# Editing a minibinder against a DinB family protein

The target was a DinB family protein from Bacteroidota.

Target sequence: MSKPIITDYPANFAGYINQVPEDDLEQAFFNQREILPVFFLSITEEKSLFTYAEGKWTLREMLQHIIDAERIFNYRALCISRKESVSLPSFDENIYAANSHANKRSWQSLVDEFFHVRISSEDLYKSFTDEMLVQKGMANYKPINVVSIGFITVGHIYHHKKIIEQRYFGLTVPV

Starting minibinder: SRELYRALDAARDAYDRYLDRGDVKAFVAGLEKAAEIVRDSDEPNGKEMYALLQELIEAVREGAEIPEVESYLDRIKKAA

Backbone model:
């Protein structure tokens, strides 16, 4: 299924969707599955507790956020594909990260959980018909279709991967 | 500098939040806090960053699309 057009999703999500280089959702999931294991395994248990500034997430909190967000995106895709009529809730990422106790979990356990969730995501999207993929519903009182949530799921991770690479790994701070 | 970096960081935080929430008023408010940090800066790039933040605030109020917002943020990053 091709990338959605701007009227298929709230405009703010263009920041995630534009991060996805593939025009096909199945190809987008496939290519990201090849990229992410190398990326996550490049982070050691010690580095996973790193933050680049006071008040910022550690990498464990960030991966926990990615896991939480993917579960919530999957719930939205599931419900909308089933023609759910109510507006699906948003979540406060800072409250969720703070209450997750992610820093008490090993990095490897978070990485393992992420891939278990991603397998479920891929199975969910494989189950969708073309009609389900274009089905529209409401999330946080804004209209969105199922295929858009798929591209947001992939792009959300690319957004955070860029943050990690630019702010956590490549930071040069004058003293 | 620490002031320029703090302003950049505040603008990035506001943008990251906007990507998740789509709240234009909150985005503008966050950008205004970023601009406040550098409003009276004596650093050579402080006036440039302040002007870029003001232009970005106006663009967001006028409905700027994501590529335009990111272009401003790249220019603000270069000023820091």
């Amino acid at each position: 299924m091709s990338k959605p057009i701007i009227t298929d999703y709230p405009a703010n999500f263009a920041g995630y969707i534009n991060q996805v280089p593939e025009d096909d959702l199945e190809q987008a999931f496939f290519n990201q599955r090849e990229i992410l294991p190398v990326f996550f395994l490049s982070i050691t248990e010690e580095k996973s507790l790193f933050t680049y500034a006071e008040g910022k997430w550690t990498l464990r909190e960030m991966l926990q956020h990615i896991i939480d967000a993917e579960r919530i995106f999957n719930y939205r895709a599931l419900c909308i594909s089933r023609k759910e009529s109510v507006s699906l809730p948003s979540f406060d990422e800072n409250i969720y990260a703070a209450n997750s106790h992610a820093n008490k979990r090993s990095w490897q356990s978070l990485v393992d959980e992420f891939f278990h969730v991603r397998i479920s995501s891929e199975d969910l999207y494989k189950s969708f018909t073309d009609e389900m993929l274009v089905q529209k519903g409401m999330a946080n009182y804004k209209p969105i279709n199922v295929v858009s949530i798929g591209f947001i799921t992939v792009g959300h991770i690319y957004h955070h991967k860029k943050i990690i690479e630019q702010r956590y790994f490549g930071l040069t701070v004058p003293v | 500098s620490r002031e320029l970096y703090r302003a950049l960081d505040a603008a990035r935080d506001a943008y990251d939040r906007y990507l998740d929430r789509g709240d234009v008023k909150a985005f503008v408010a966050g950008l205004e806090k970023a601009a406040e940090i550098v409003r009276d800066s004596d650093e050579p790039n402080g006036k440039e960053m302040y002007a870029l933040l003001q232009e970005l605030i106006e663009a967001v109020r006028e409905g700027a699309e994501i590529p335009e917002v990111e272009s401003y943020l790249d220019r603000i990053k270069k000023a820091a």

All structures and outcomes here were computed by a prediction model, not measured, and real binding may differ.

## The end of helix 1 and the side of helix 4

The first design combined Leu19→Asp and Pro67→Glu. Binder Leu19, in helix 1, rested against target Tyr16 and His159 and made a backbone hydrogen bond to target Asn12, while Pro67, in helix 4, grazed target Asn18. Applied to this binder, the pair was predicted to be highly detrimental to binding, and the starting design remained the incumbent. The model could not place the variant reliably. A charge on a greasy contact was a plausible cause, though the proline edit may have contributed.

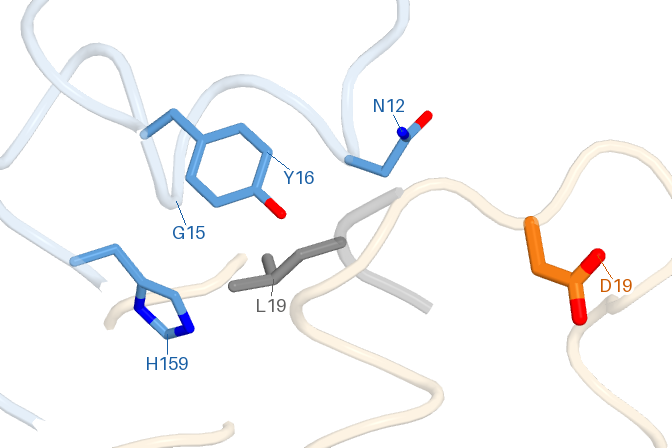
Leu19→Asp overlaid on the incumbent's pose, with the old side chain in gray, the new one in orange, and target Asn12, Gly15, Tyr16 and His159 in blue. Each close-up shows one of several predicted models, with close polar atoms joined by dashes; the text follows the consensus of the predictions, so the two can differ.

Next came Val69→Ile and Lys77→Arg, both in helix 4. Val69 had no lasting contact with the target, and Lys77 only brushed target Gln166. As a result of these edits, predicted affinity was neither clearly gained nor lost, so the incumbent stayed. Neither new residue engaged the target steadily, which probably explained why these conservative swaps mattered so little.

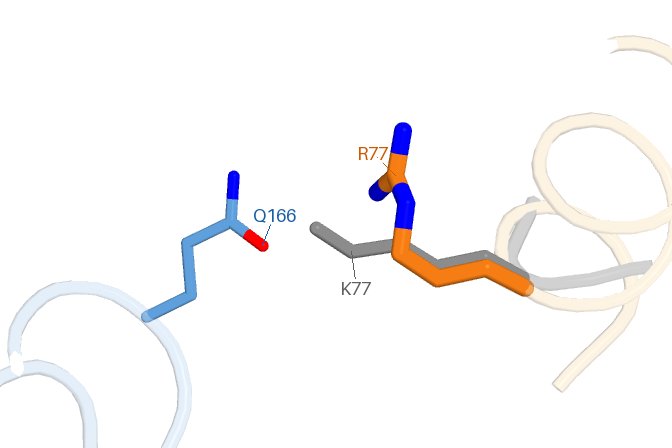
Lys77→Arg beside target Gln166.

Gly22→Trp changed the loop after helix 1, where the glycine made a backbone hydrogen bond to target Lys142. In the model, this edit left the binder holding the target far less tightly, and it was dropped. No dependable arrangement of the complex emerged. The loop may have needed glycine's flexibility, or simply lacked room for an indole ring.

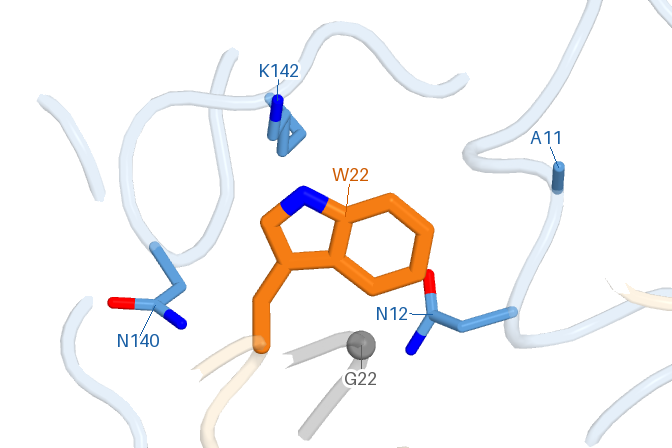
Gly22→Trp with target Ala11, Asn12, Asn140 and Lys142.

## Helix 1 along the target's His159 and Tyr16

The next design looked at Asp16→Trp. Binder Asp16 hydrogen-bonded to target His159 and formed a salt bridge with target Arg167. The predicted call was greatly reduced binding, and the aspartate stayed. Tryptophan lay against target His159 and Ile163 but made neither polar interaction, suggesting that nonpolar contact was a poor substitute here.

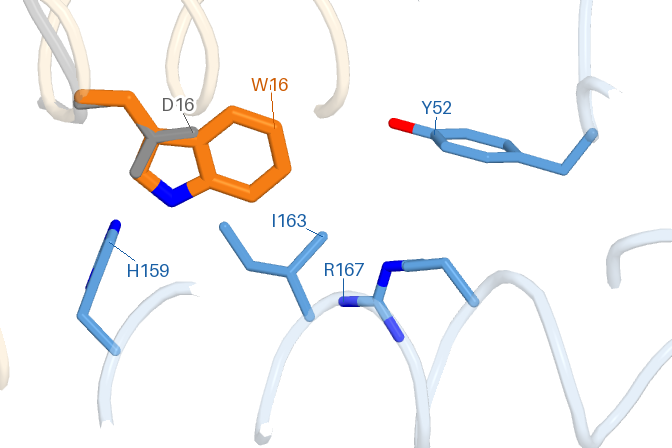
Asp16→Trp among target Tyr52, His159, Ile163 and Arg167.

Asp20→Val came with Ile66→Val. Binder Asp20 hydrogen-bonded to target Tyr16 while sitting near the like charge of target Glu93, and Ile66, in helix 4, leaned on target Ala14. Computed affinity turned out far lower, and neither edit was kept. Val66 still met Ala14, but Val20 only skimmed target Asn12, Phe13, Tyr16 and Glu93. Losing the hydrogen bond may have outweighed any relief from repulsion, although the edits were not tested separately.

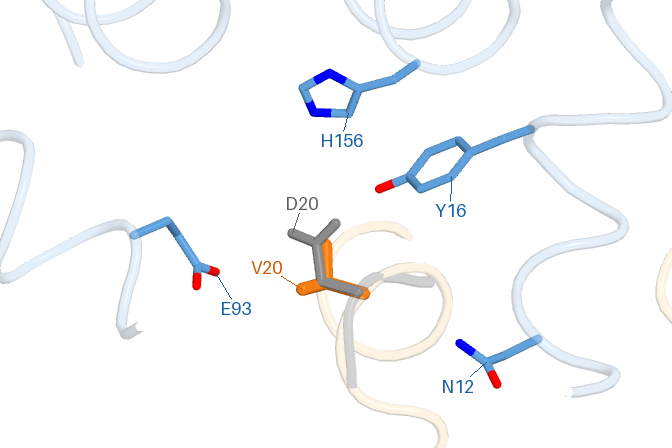
Asp20→Val with target Asn12, Tyr16, Glu93 and His156.

Another design paired Tyr18→Gln with Lys77→His. Binder Tyr18 lay against target Asn12, and Lys77 lightly touched target Gln166. Together, the edits were predicted to be very harmful to binding and were discarded. The model found no convincing placement for the binder. Loss of the aromatic surface was one possible reason, but the histidine could not be ruled out.

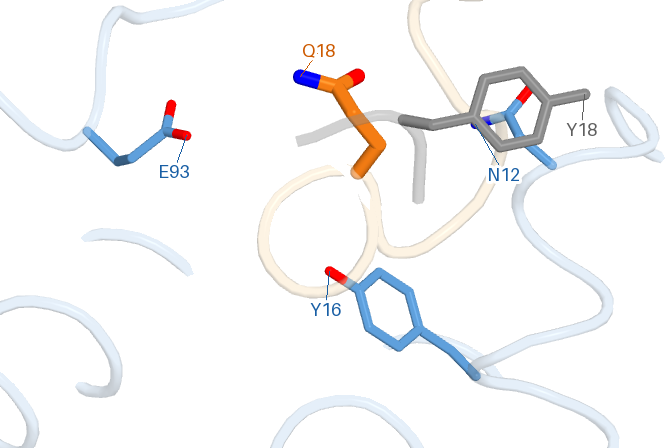
Tyr18→Gln superimposed on the incumbent's pose, near target Asn12, Tyr16 and Glu93.

Asp16→Tyr again replaced the carboxylate that linked target His159 and Arg167. As a result, much of the modelled affinity was lost, and the incumbent stood. This variant had no trustworthy bound structure to inspect. Like tryptophan, tyrosine is bulky and uncharged, so it probably suited this site poorly for similar reasons.

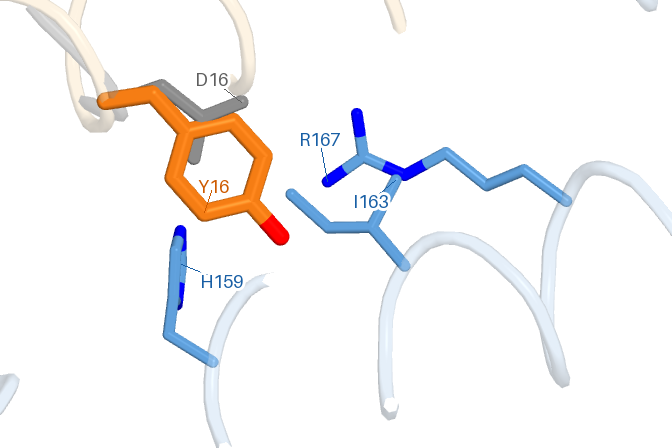
Asp16→Tyr laid onto the incumbent's pose, with target His159, Ile163 and Arg167.

## Helix 4 at the target's Ala14, and helix 1 alongside

Tyr5→Lys and Ile66→Leu were tried together. Tyr5, early in helix 1, made glancing contact with target Tyr52, and Ile66 sat on target Ala14. By the model's estimate, the pair left the binder attached less tightly, so it was set aside. Lys5 found no steady partner, while Leu66 touched target Asn12 as well as Ala14. These small contact changes did not clearly explain the decline.

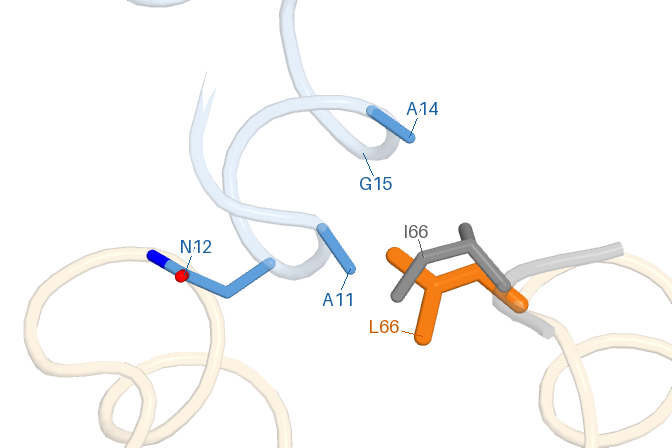
Ile66→Leu beside target Ala11, Asn12, Ala14 and Gly15.

The following design made Leu19→His and Arg21→Lys. Binder Leu19 contacted target Asn12, Tyr16 and His159, while Arg21 formed salt bridges with target Asp92 and Glu93 and a backbone hydrogen bond to target Lys142. The prediction was sharply reduced binding, and both edits were rejected. The binder could not be positioned with confidence. Histidine is more polar than leucine, and lysine keeps arginine's charge without its broad hydrogen-bonding group, so either could have disturbed the fit.

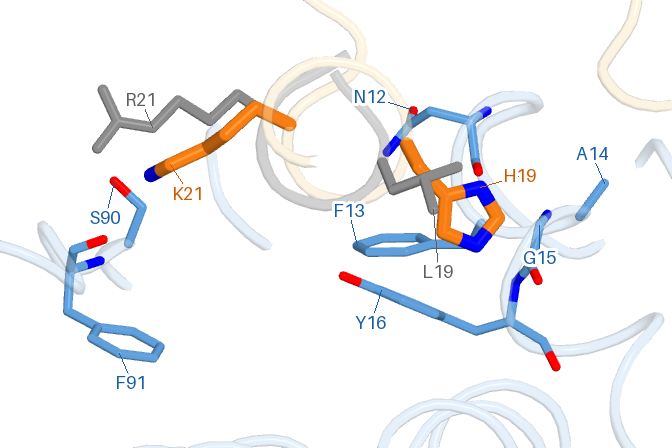
Leu19→His and Arg21→Lys overlaid on the incumbent's pose, with target Asn12 through Tyr16, Ser90 and Phe91.

Asp16→Thr put a small, neutral side chain in place of the acid that bonded to target His159 and Arg167. Predicted affinity turned out lower, and the incumbent held. Threonine kept the hydrogen bond to His159 but lost the salt bridge. Elsewhere, binder Asp9 paired with target Arg167 and touched target Tyr52, and binder Leu73 reached target Val175. The surviving hydrogen bond may explain why threonine cost less than the aromatic residues did.

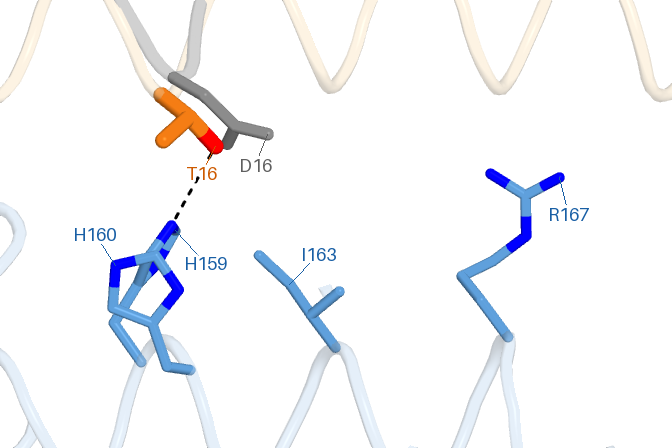
Asp16→Thr with target His159, His160, Ile163 and Arg167.

Asp16→Gln and Ile66→Phe altered both that same acid and the binder's contact with target Ala14. Applied to the incumbent, they were predicted to be strongly detrimental to binding and were not retained. The model settled on no reliable complex. Phenylalanine may have been too large, but the result also fit the pattern at position 16, where every design lacking the negative charge had fared worse.

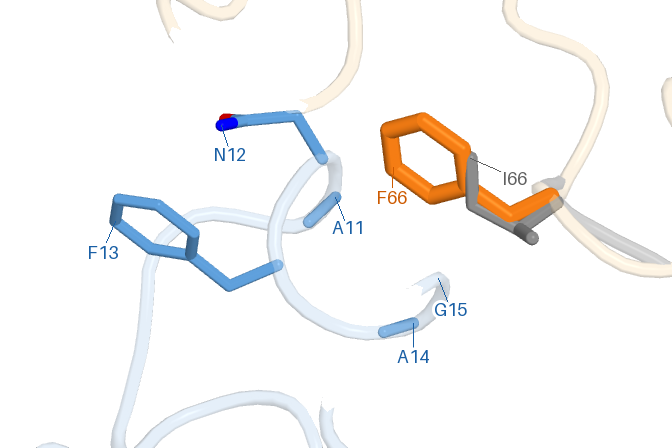
Ile66→Phe superimposed on the incumbent's pose, alongside target Ala11 through Gly15.

## The site between the target's Tyr16 and Glu93

Asp20→Arg reversed the charge of the binder residue that hydrogen-bonded to target Tyr16 and lay close to target Glu93. With this edit, predicted affinity was lost, and the incumbent remained. Arginine rested against Glu93 and formed a salt bridge with it, and binder Asp9 and Asp13 gained salt bridges to target Arg167. However, the bond to Tyr16 disappeared, as did the one from binder Gly22 to target Lys142. The new charge pairs apparently did not compensate.

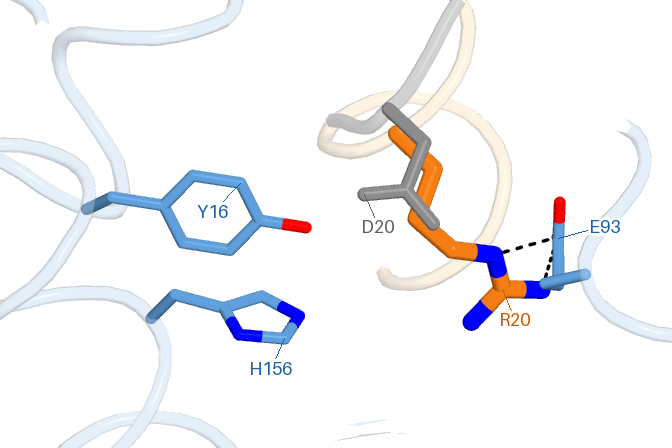
Asp20→Arg near target Tyr16, Glu93 and His156.

Asp20→Glu lengthened the same side chain by a methylene group, keeping its charge beside target Tyr16 and Glu93. The edit was expected to leave the binder gripping the target more tightly, and this design became the incumbent. Glu20 hydrogen-bonded to Tyr16 through both backbone and side chain, lay against Glu93, and made hydrogen bonds to target His65, His156 and His160. The extra length probably brought the carboxylate within reach of this histidine cluster, an interaction that aspartate, valine and arginine had all missed.

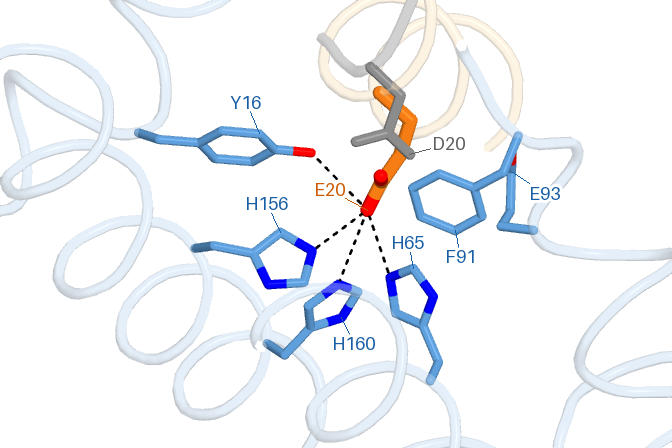
Asp20→Glu with target Tyr16, His65, Phe91, Glu93, His156 and His160.

## The flanks of the helix 1 contact surface

On the Glu20 background came Tyr5→Trp and Arg6→Glu. Neither old residue had a steady target contact in that incumbent. The predicted call was enhanced binding, and both edits were carried forward. Trp5 settled against target Tyr52, whereas Glu6 made no lasting contact. The larger ring plausibly bridged a gap, though Glu6 could have helped through overall charge or helix stability.

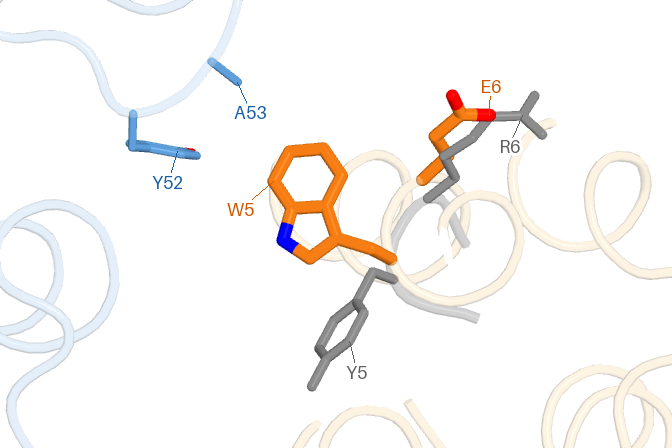
Tyr5→Trp and Arg6→Glu with target Tyr52 and Ala53.

Arg12→Leu and Arg21→Gln were then applied to that design. Binder Arg12 pressed against target Arg167, putting like charges together, and Arg21 formed salt bridges with target Asp92 and Glu93. Computed affinity turned out higher, making this the new incumbent. Leu12 kept the contact with Arg167, presumably without the repulsion. Gln21 hydrogen-bonded to Glu93 and the backbone of target Phe91, while binder Arg17 gained a salt bridge to Asp92 and binder Asp74 met target Val175. The benefit could not be assigned to either edit alone.

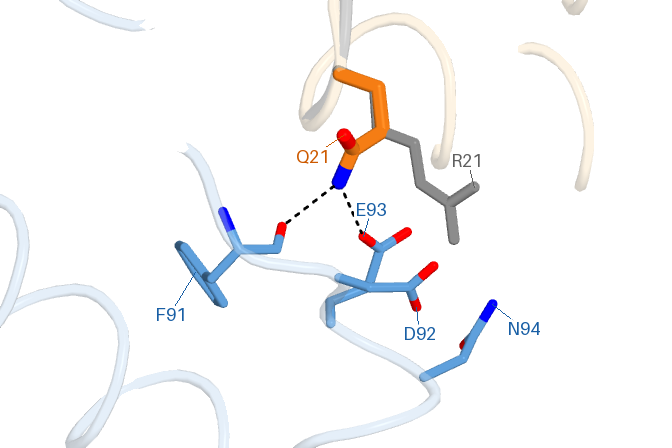
Arg21→Gln with target Phe91, Asp92, Glu93 and Asn94.

## The interface as a whole

The best design carried Tyr5→Trp, Arg6→Glu, Arg12→Leu, Asp20→Glu and Arg21→Gln. It was predicted to bind far better than the starting design, and its interface was modelled with confidence.

Final sequence: SRELWEALDAALDAYDRYLEQGDVKAFVAGLEKAAEIVRDSDEPNGKEMYALLQELIEAVREGAEIPEVESYLDRIKKAA

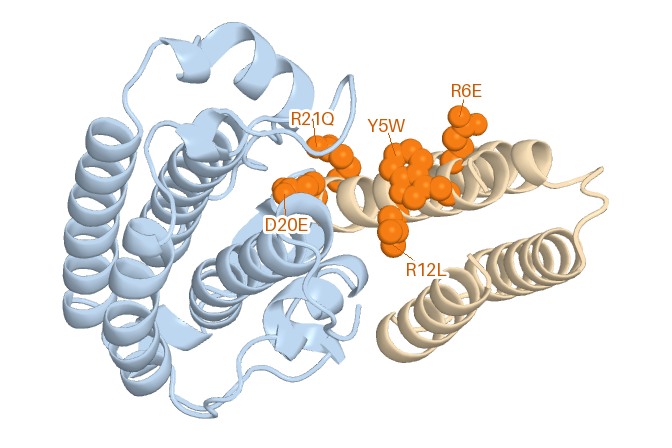
The final complex, with the target in pale blue, the binder in pale orange, and side chains that differ from the start as orange spheres.

The predictions favored a binder whose helix 1 carried most of the interface through well-placed acids. The clearest evidence, from single edits, supported Asp16 against target His159 and Arg167, Glu20 reaching target Tyr16 and the histidine cluster, and Gly22 in the loop by target Lys142. Binder Asp9 and Asp13 paired with target Lys56, and binder Arg17 with target Asp92 and Glu93, though these positions were never edited.

Paired edits gave more tentative support to a large aromatic at binder position 5 against target Tyr52 and Ala53, a nonpolar residue at 12 beside target Arg167, and a neutral hydrogen-bonding side chain at 21. They also favored keeping binder Tyr18, Leu19 and Ile66 against the target helix that includes Asn12 through Tyr16.

The changes to avoid, by these predictions, were removing the negative charge at binder position 16 or 20, adding bulk at 22, and probably putting a polar side chain at 19. At position 20, an acid long enough to reach the target's histidines was preferred even over a positive charge paired with the target's Glu93.